Client: What surface does this minibinder cover on its target, the polyhydroxyalkanoic acid system protein from a Planctomycetaceae bacterium?

Target: MPAFNAETPHVLGQSEAVERLKSFVDNIREQFKEQVSEMNGEWDDSSLQFSLTTYGFTITGTLNVEDNRVHVDGQLPFAAVAFRGKIQQAIEQELSRALA

Starting binder: SSDPRLYILFGLILTAALAARIAEEGGDEGAFEEIVEAFEEFEEAAEKSDNPRKELRELVRKLDEILEKVEANQ

Structure prediction before any mutation:
């Protein structure tokens, strides 16, 4: 499956960045639960394993939090590769706003 | 606030998933073009809107209509 990735620097330190991203993810789940078939996320320390299913296709990935940056690595369905660049940019923008 | 941009991200995700679904079901170039146009209209509207959630719902309605047309042609 095609990969996607996104990365954003921050100055919060790992612990505070994780706290903010837990709140961010909780807000996403509440805001968008009606728009998708399934949305899952599980934190293991400073890493989030996530998946989202809509129209019968699942997008999965891992968000990893470090002291001075966060990065996302995930997988897209092959036919969605045309949207990869826009998706990556949108993720970077939202993470940057969440960690500002 | 991140509200308009977060809705745009989710609109992208929904559009990409539908494009994948349409490709798997044998949809043609016309269906793909409709999907892209629907997203572009949504993106522009959501950036200007006081209610990007409403704009996302409208995108979903259009995407669902496109999928119905493709499936009806099966």
């Amino acid at each position: 499956m095609p990969a996607f990735n996104a990365e954003t620097p921050h100055v919060l330190g790992q612990s505070e960045a994780v706290e903010r991203l837990k709140s961010f993810v909780d807000n996403i789940r509440e805001q968008f639960k009606e728009q998708v078939s399934e949305m899952n996320g599980e934190w293991d320390d400073s890493s989030l394993q996530f998946s989202l299913t809509t129209y019968g296709f699942t997008i999965t990935g891992t968000l990893n939090v470090e002291d001075n940056r966060v990065h996302v690595d995930g997988q897209l369905p092959f036919a969605a590769v045309a949207f990869r660049g826009k998706i990556q940019q949108a993720i970077e923008q939202e993470l940057s706003r969440a960690l500002a | 606030s991140s509200d308009p941009r977060l809705y745009i991200l989710f609109g992208l995700i929904l559009t990409a998933a539908l494009a994948a679904r349409i490709a798997e079901e044998g949809g043609d170039e016309g269906a793909f073009e409709e999907i892209v146009e629907a997203f572009e209209e949504f993106e522009e509207a959501a950036e200007k809107s006081d209610n990007p959630r409403k704009e996302l719902r409208e995108l979903v309605r259009k995407l669902d209509e496109i999928l119905e047309k493709v499936e009806a042609n099966q």

Consultant: A largely nonpolar face formed by helices, strands and loops. The binder's first helix lies along it, supported by the other two. All structures and binding effects here are inferred by computation, not observed.

Client: The first step pairs F10W with D64F. Binder F10 touches target I28, F32, M39 and L52, while D64 hydrogen-bonds to target Y55. What happens to binding?

Consultant: It is predicted to become much weaker. W10 adds target V36, F64 rests on Y55 without the hydrogen bond, and binder A17 and A20 lose contacts. Extra bulk may shift the helix, though neither mutation is isolated.

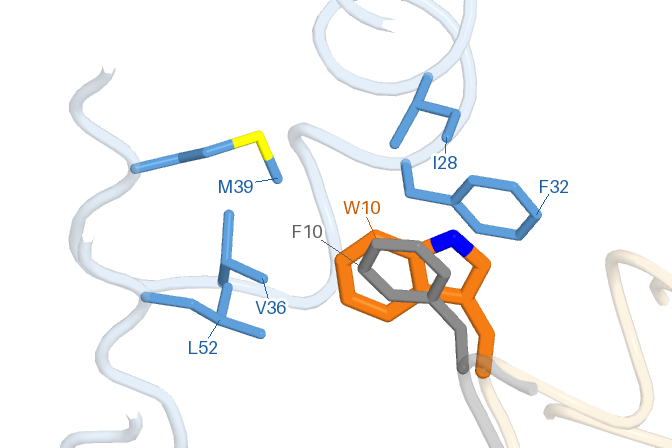
F10W beside target I28, F32, V36, M39 and L52, with the old side chain gray, the new orange and target residues blue. Each close-up shows one of several predicted models, with close polar atoms joined by dashes; the text follows the consensus of the predictions, so the two can differ.

Client: Binder A17 touches target T54 and Y55. Does A17L improve the binder?

Consultant: It appears so in the model, and this becomes the parent sequence. Leucine keeps T54, leaves Y55 and reaches target F57, T58, I59 and P77, probably filling a hollow that alanine leaves empty.

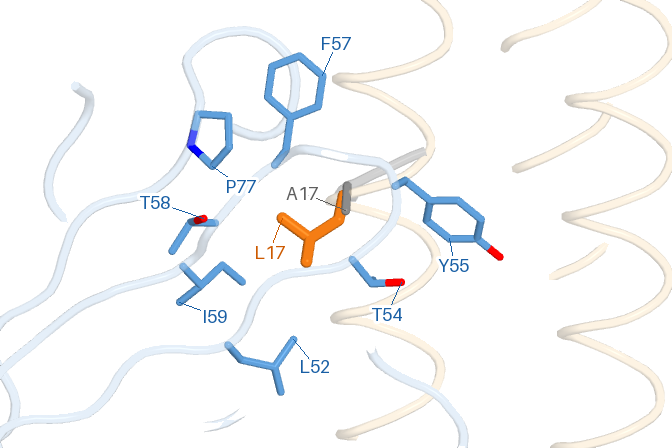
A17L among target T54, Y55, F57, I59 and P77.

Client: Binder F39 grazes target K86, and D64 bonds to target Y55. Would F39I with D64Y bind more weakly than the parent sequence, or more strongly?

Consultant: More weakly, by prediction. I39 grazes target F83, Y64 contacts Y55 without the bond, and binder L12 loses target F83 and I87. Either mutation could be responsible.

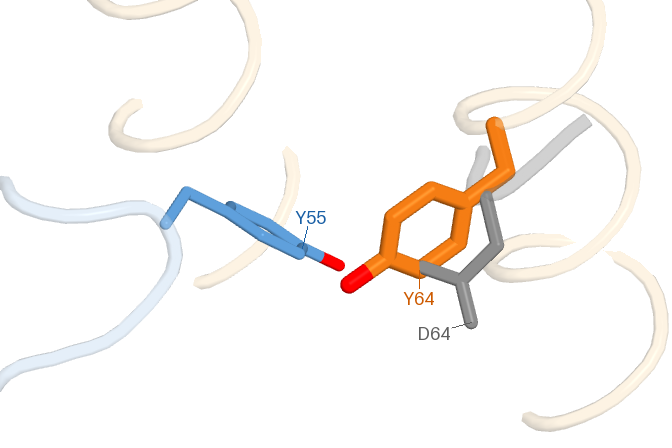
D64Y beside target Y55.

Client: Binder L12 lies against target F83, K86 and I87, and binder V36 skims F83. What do L12G and V36A do together?

Consultant: Predicted binding weakens. Neither new residue holds a lasting target contact. Both remove nonpolar surface, and glycine may also loosen the helix.

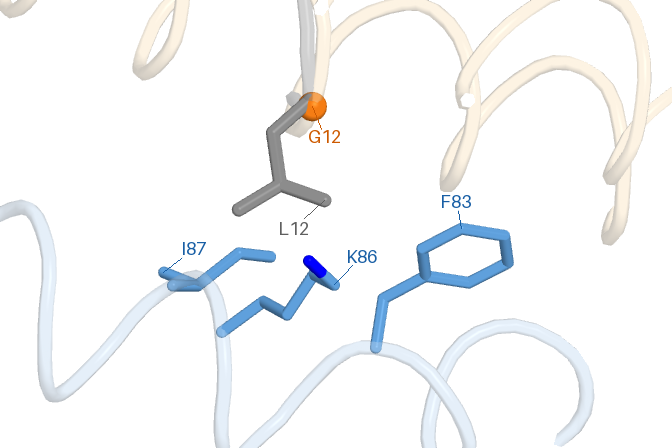
L12G beside target F83, K86 and I87.

Client: Binder L6 sits against target F24, I28, F32 and E94. Is L6I an improvement?

Consultant: Apparently not; computed binding hardly changes, so L6 stays. Isoleucine meets the same residues, suggesting that either shape fits.

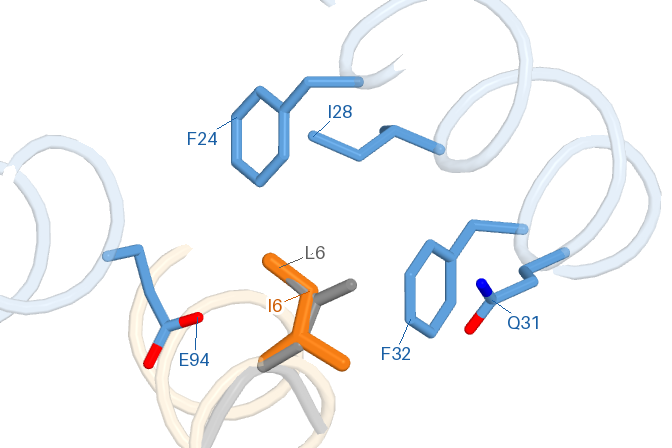
L6I among target F24, I28, F32 and E94.

Client: Binder R53, on helix 3, only brushes target Q31. Would R53A be weaker or stronger?

Consultant: Probably neither; the predictions are roughly equal. Alanine makes no stable target contact, so that light touch seems dispensable.

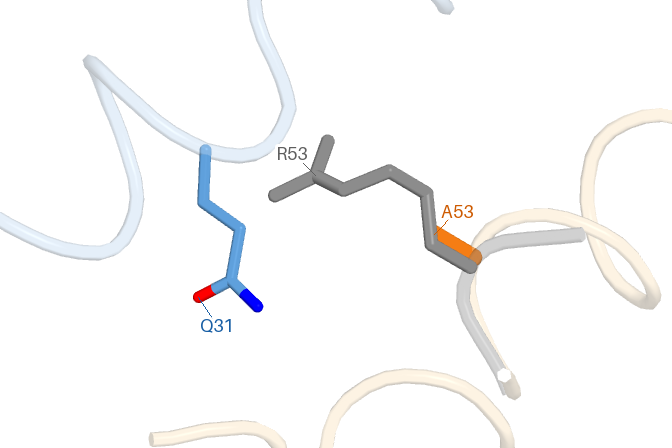
R53A near target Q31.

Client: Binder L9 touches target A90, I91 and E94, and A19 touches target F83. What follows from L9D with A19V?

Consultant: Weaker binding is expected. V19 keeps F83, but D9 loses I91 and puts a negative charge near E94. Repulsion and lost packing are plausible causes, though V19 may contribute.

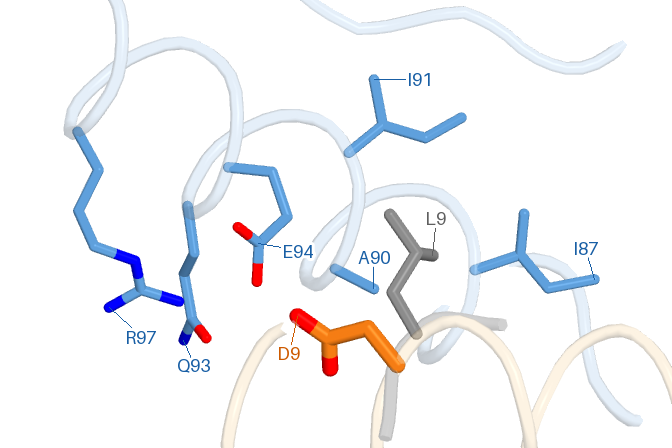
L9D near target A90, I91 and E94.

Client: Do R53G and L56M help? R53 brushes target Q31, and binder L56 leans on target F32.

Consultant: It seems not; modelled binding is about the same. G53 has no lasting contact, while M56 still covers F32, apparently standing in for leucine. The parent sequence still carries only A17L.

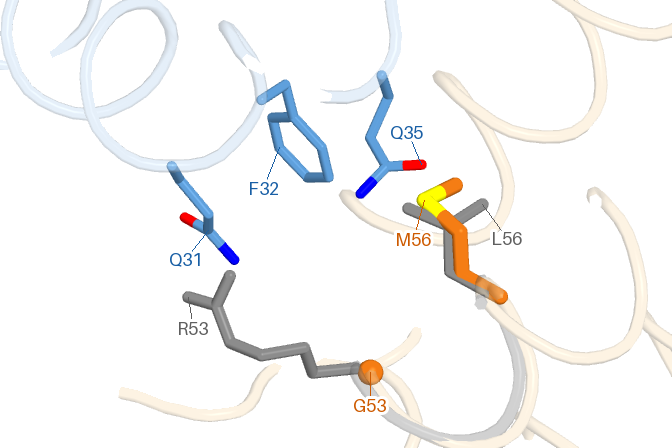
L56M and R53G near target Q31, F32 and Q35.

Client: Binder L17 contacts target T54, F57, T58, I59 and P77. Would L17V weaken or strengthen binding?

Consultant: Weaken it, the model suggests. Valine loses T58 and P77, probably because it is too short to span the hollow.

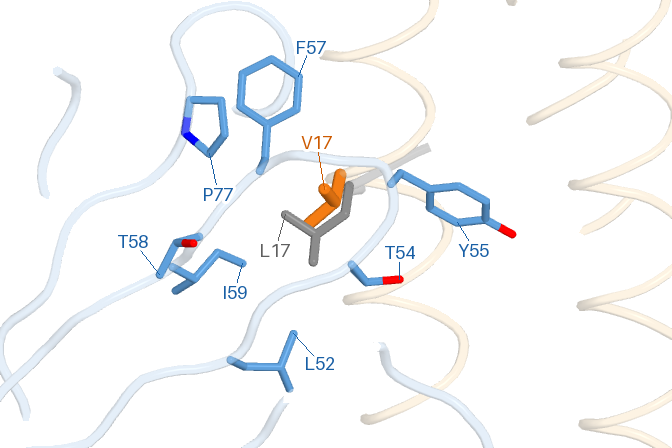
L17V among target T54, F57, T58, I59 and P77.

Client: What is the consequence of L9Y, where the binder's leucine meets target A90, I91 and E94?

Consultant: Predicted binding becomes far weaker. Tyrosine gains a hydrogen bond to target Q93 but loses I91, and binder L6 loses target F24. The ring may fit too poorly for a hydrogen bond to compensate.

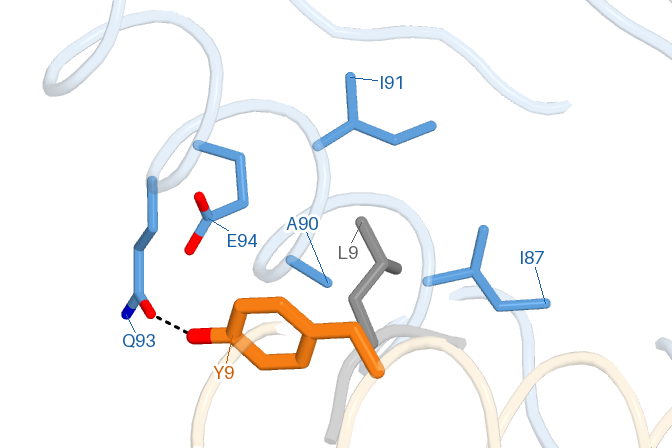
L9Y near target A90, I91, Q93 and E94.

Client: Binder D3, in a loop, forms a salt bridge with target R97 near the like-charged E94. L17 spans target T54, F57, T58, I59 and P77. Is D3W with L17Q better?

Consultant: It appears not; computed binding worsens. W3 trades the salt bridge for contact with target Q31. Q17 hydrogen-bonds to target T54 and the backbone of L52 and F57, but loses T58 and P77. Burying an amide may cost more than those bonds repay, though the lost bridge could also matter.

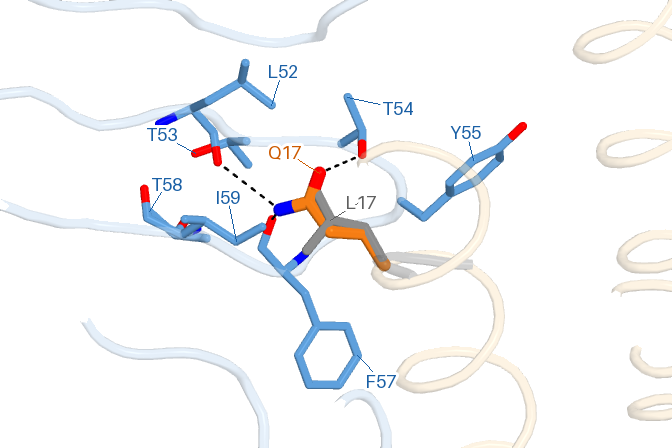
L17Q among target L52, T54, F57 and I59.

Client: Would L9I, replacing the leucine against target A90, I91 and E94, bind less tightly or more?

Consultant: Less tightly, according to the prediction. Isoleucine retains only A90. It matches leucine in size but branches nearer the backbone, so shape seems to matter here.

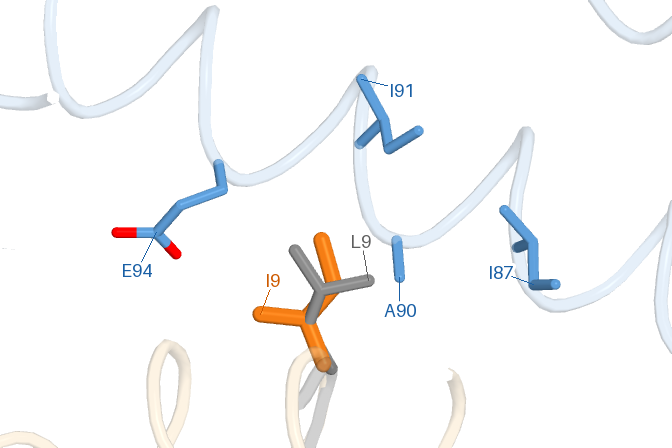
L9I near target I87, A90, I91 and E94.

Client: This step combines L12M and L17M. Binder L12 touches target F83, K86 and I87, and L17 occupies the hollow by target F57. How does binding respond?

Consultant: It is expected to weaken. M12 loses F83, M17 loses F57 and T58, and binder E43 loses its salt bridge to K86. Flexible methionines may fit less snugly, but their effects cannot be separated.

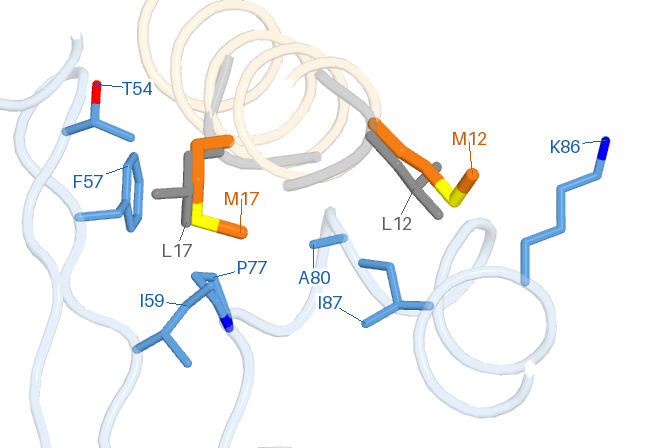
L17M and L12M with target T54, F57, I59, P77, K86 and I87.

Client: Does L12E, at that same spot against target F83, K86 and I87, improve things?

Consultant: Apparently not; predicted binding falls. Glutamate keeps K86 and I87 but loses F83, and no salt bridge to the lysine appears. The site seems to prefer a nonpolar side chain despite the nearby positive charge.

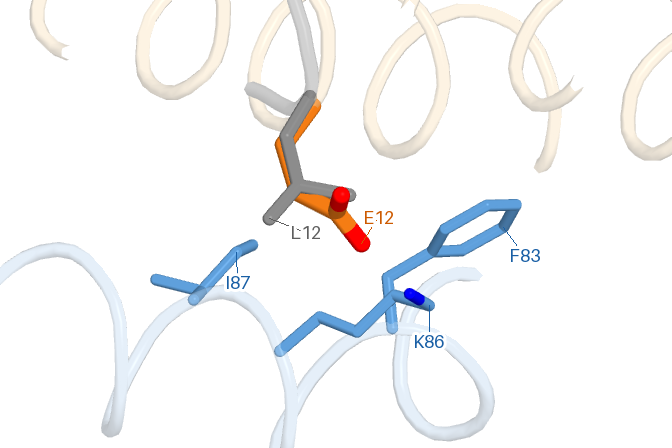
L12E beside target F83, K86 and I87.

Client: With L17 against target T54, F57, T58, I59 and P77, would L17F be weaker or stronger?

Consultant: Most likely much weaker, as modelled. Phenylalanine keeps those partners and adds target Y55, but binder I13 loses target L52, A20 loses P77, and the E43 salt bridge goes. The ring may be too large, pushing the binder out of position.

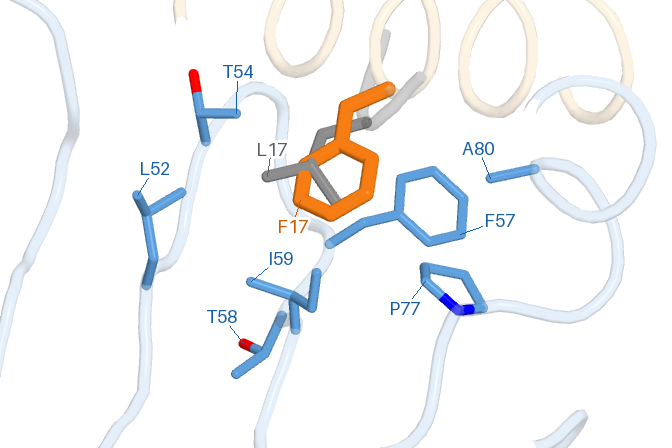
L17F among target L52, T54, F57, I59 and P77.

Client: Binder I13 touches target L52 and I59, and L18 touches target Y55. What effect do I13L and L18M have?

Consultant: Predicted binding strengthens, and both join the parent sequence. L13 adds target I87, M18 stays on Y55, and L17 gains L52, although binder D64 loses its bond to Y55 and L67 its contact there. Better central packing may explain the gain, but neither mutation can take sole credit.

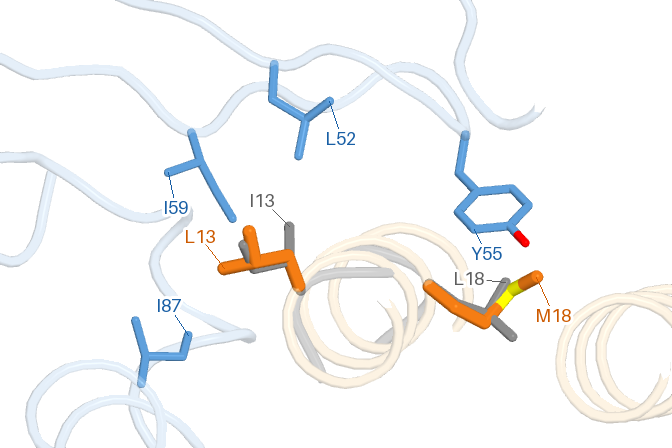
I13L and L18M with target L52, Y55, I59 and I87.

Client: Which design comes out best overall?

Consultant: The one carrying I13L, A17L and L18M, which has a confidently modelled interface and is predicted to bind far better than the start: SSDPRLYILFGLLLTALMAARIAEEGGDEGAFEEIVEAFEEFEEAAEKSDNPRKELRELVRKLDEILEKVEANQ

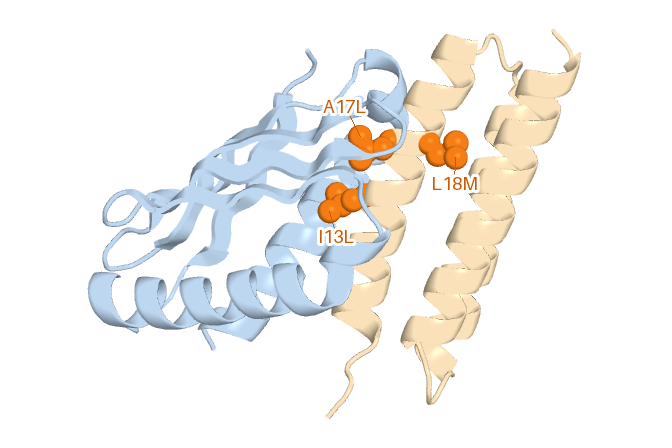
The final complex, target pale blue and binder pale orange, with I13L, A17L and L18M as orange spheres.

Client: So what does this target want from a binder?

Consultant: The predictions favor a closely fitted nonpolar face on helix 1. Binder L6 and F10 cover the region around target F32, L13 bridges target L52, I59 and I87, and T15, A16 and A19 meet target F83. Leucine fares best of the residues tried at 9, 12 and 17, while position 6 also accepts isoleucine. Around this core, binder M18 and R21 meet target Y55, and binder D3 and E43 pair with target R97 and K86, respectively. Binder positions 53 and 56 appear tolerant.

The predictions disfavor acidic residues at 9 or 12, aromatic rings at 9 or 17, isoleucine at 9 and short side chains at 17. Aromatics at 64 and tryptophan at 10 are suspect, though only from paired mutations. Added contacts or hydrogen bonds seem to help little when the surrounding fit suffers.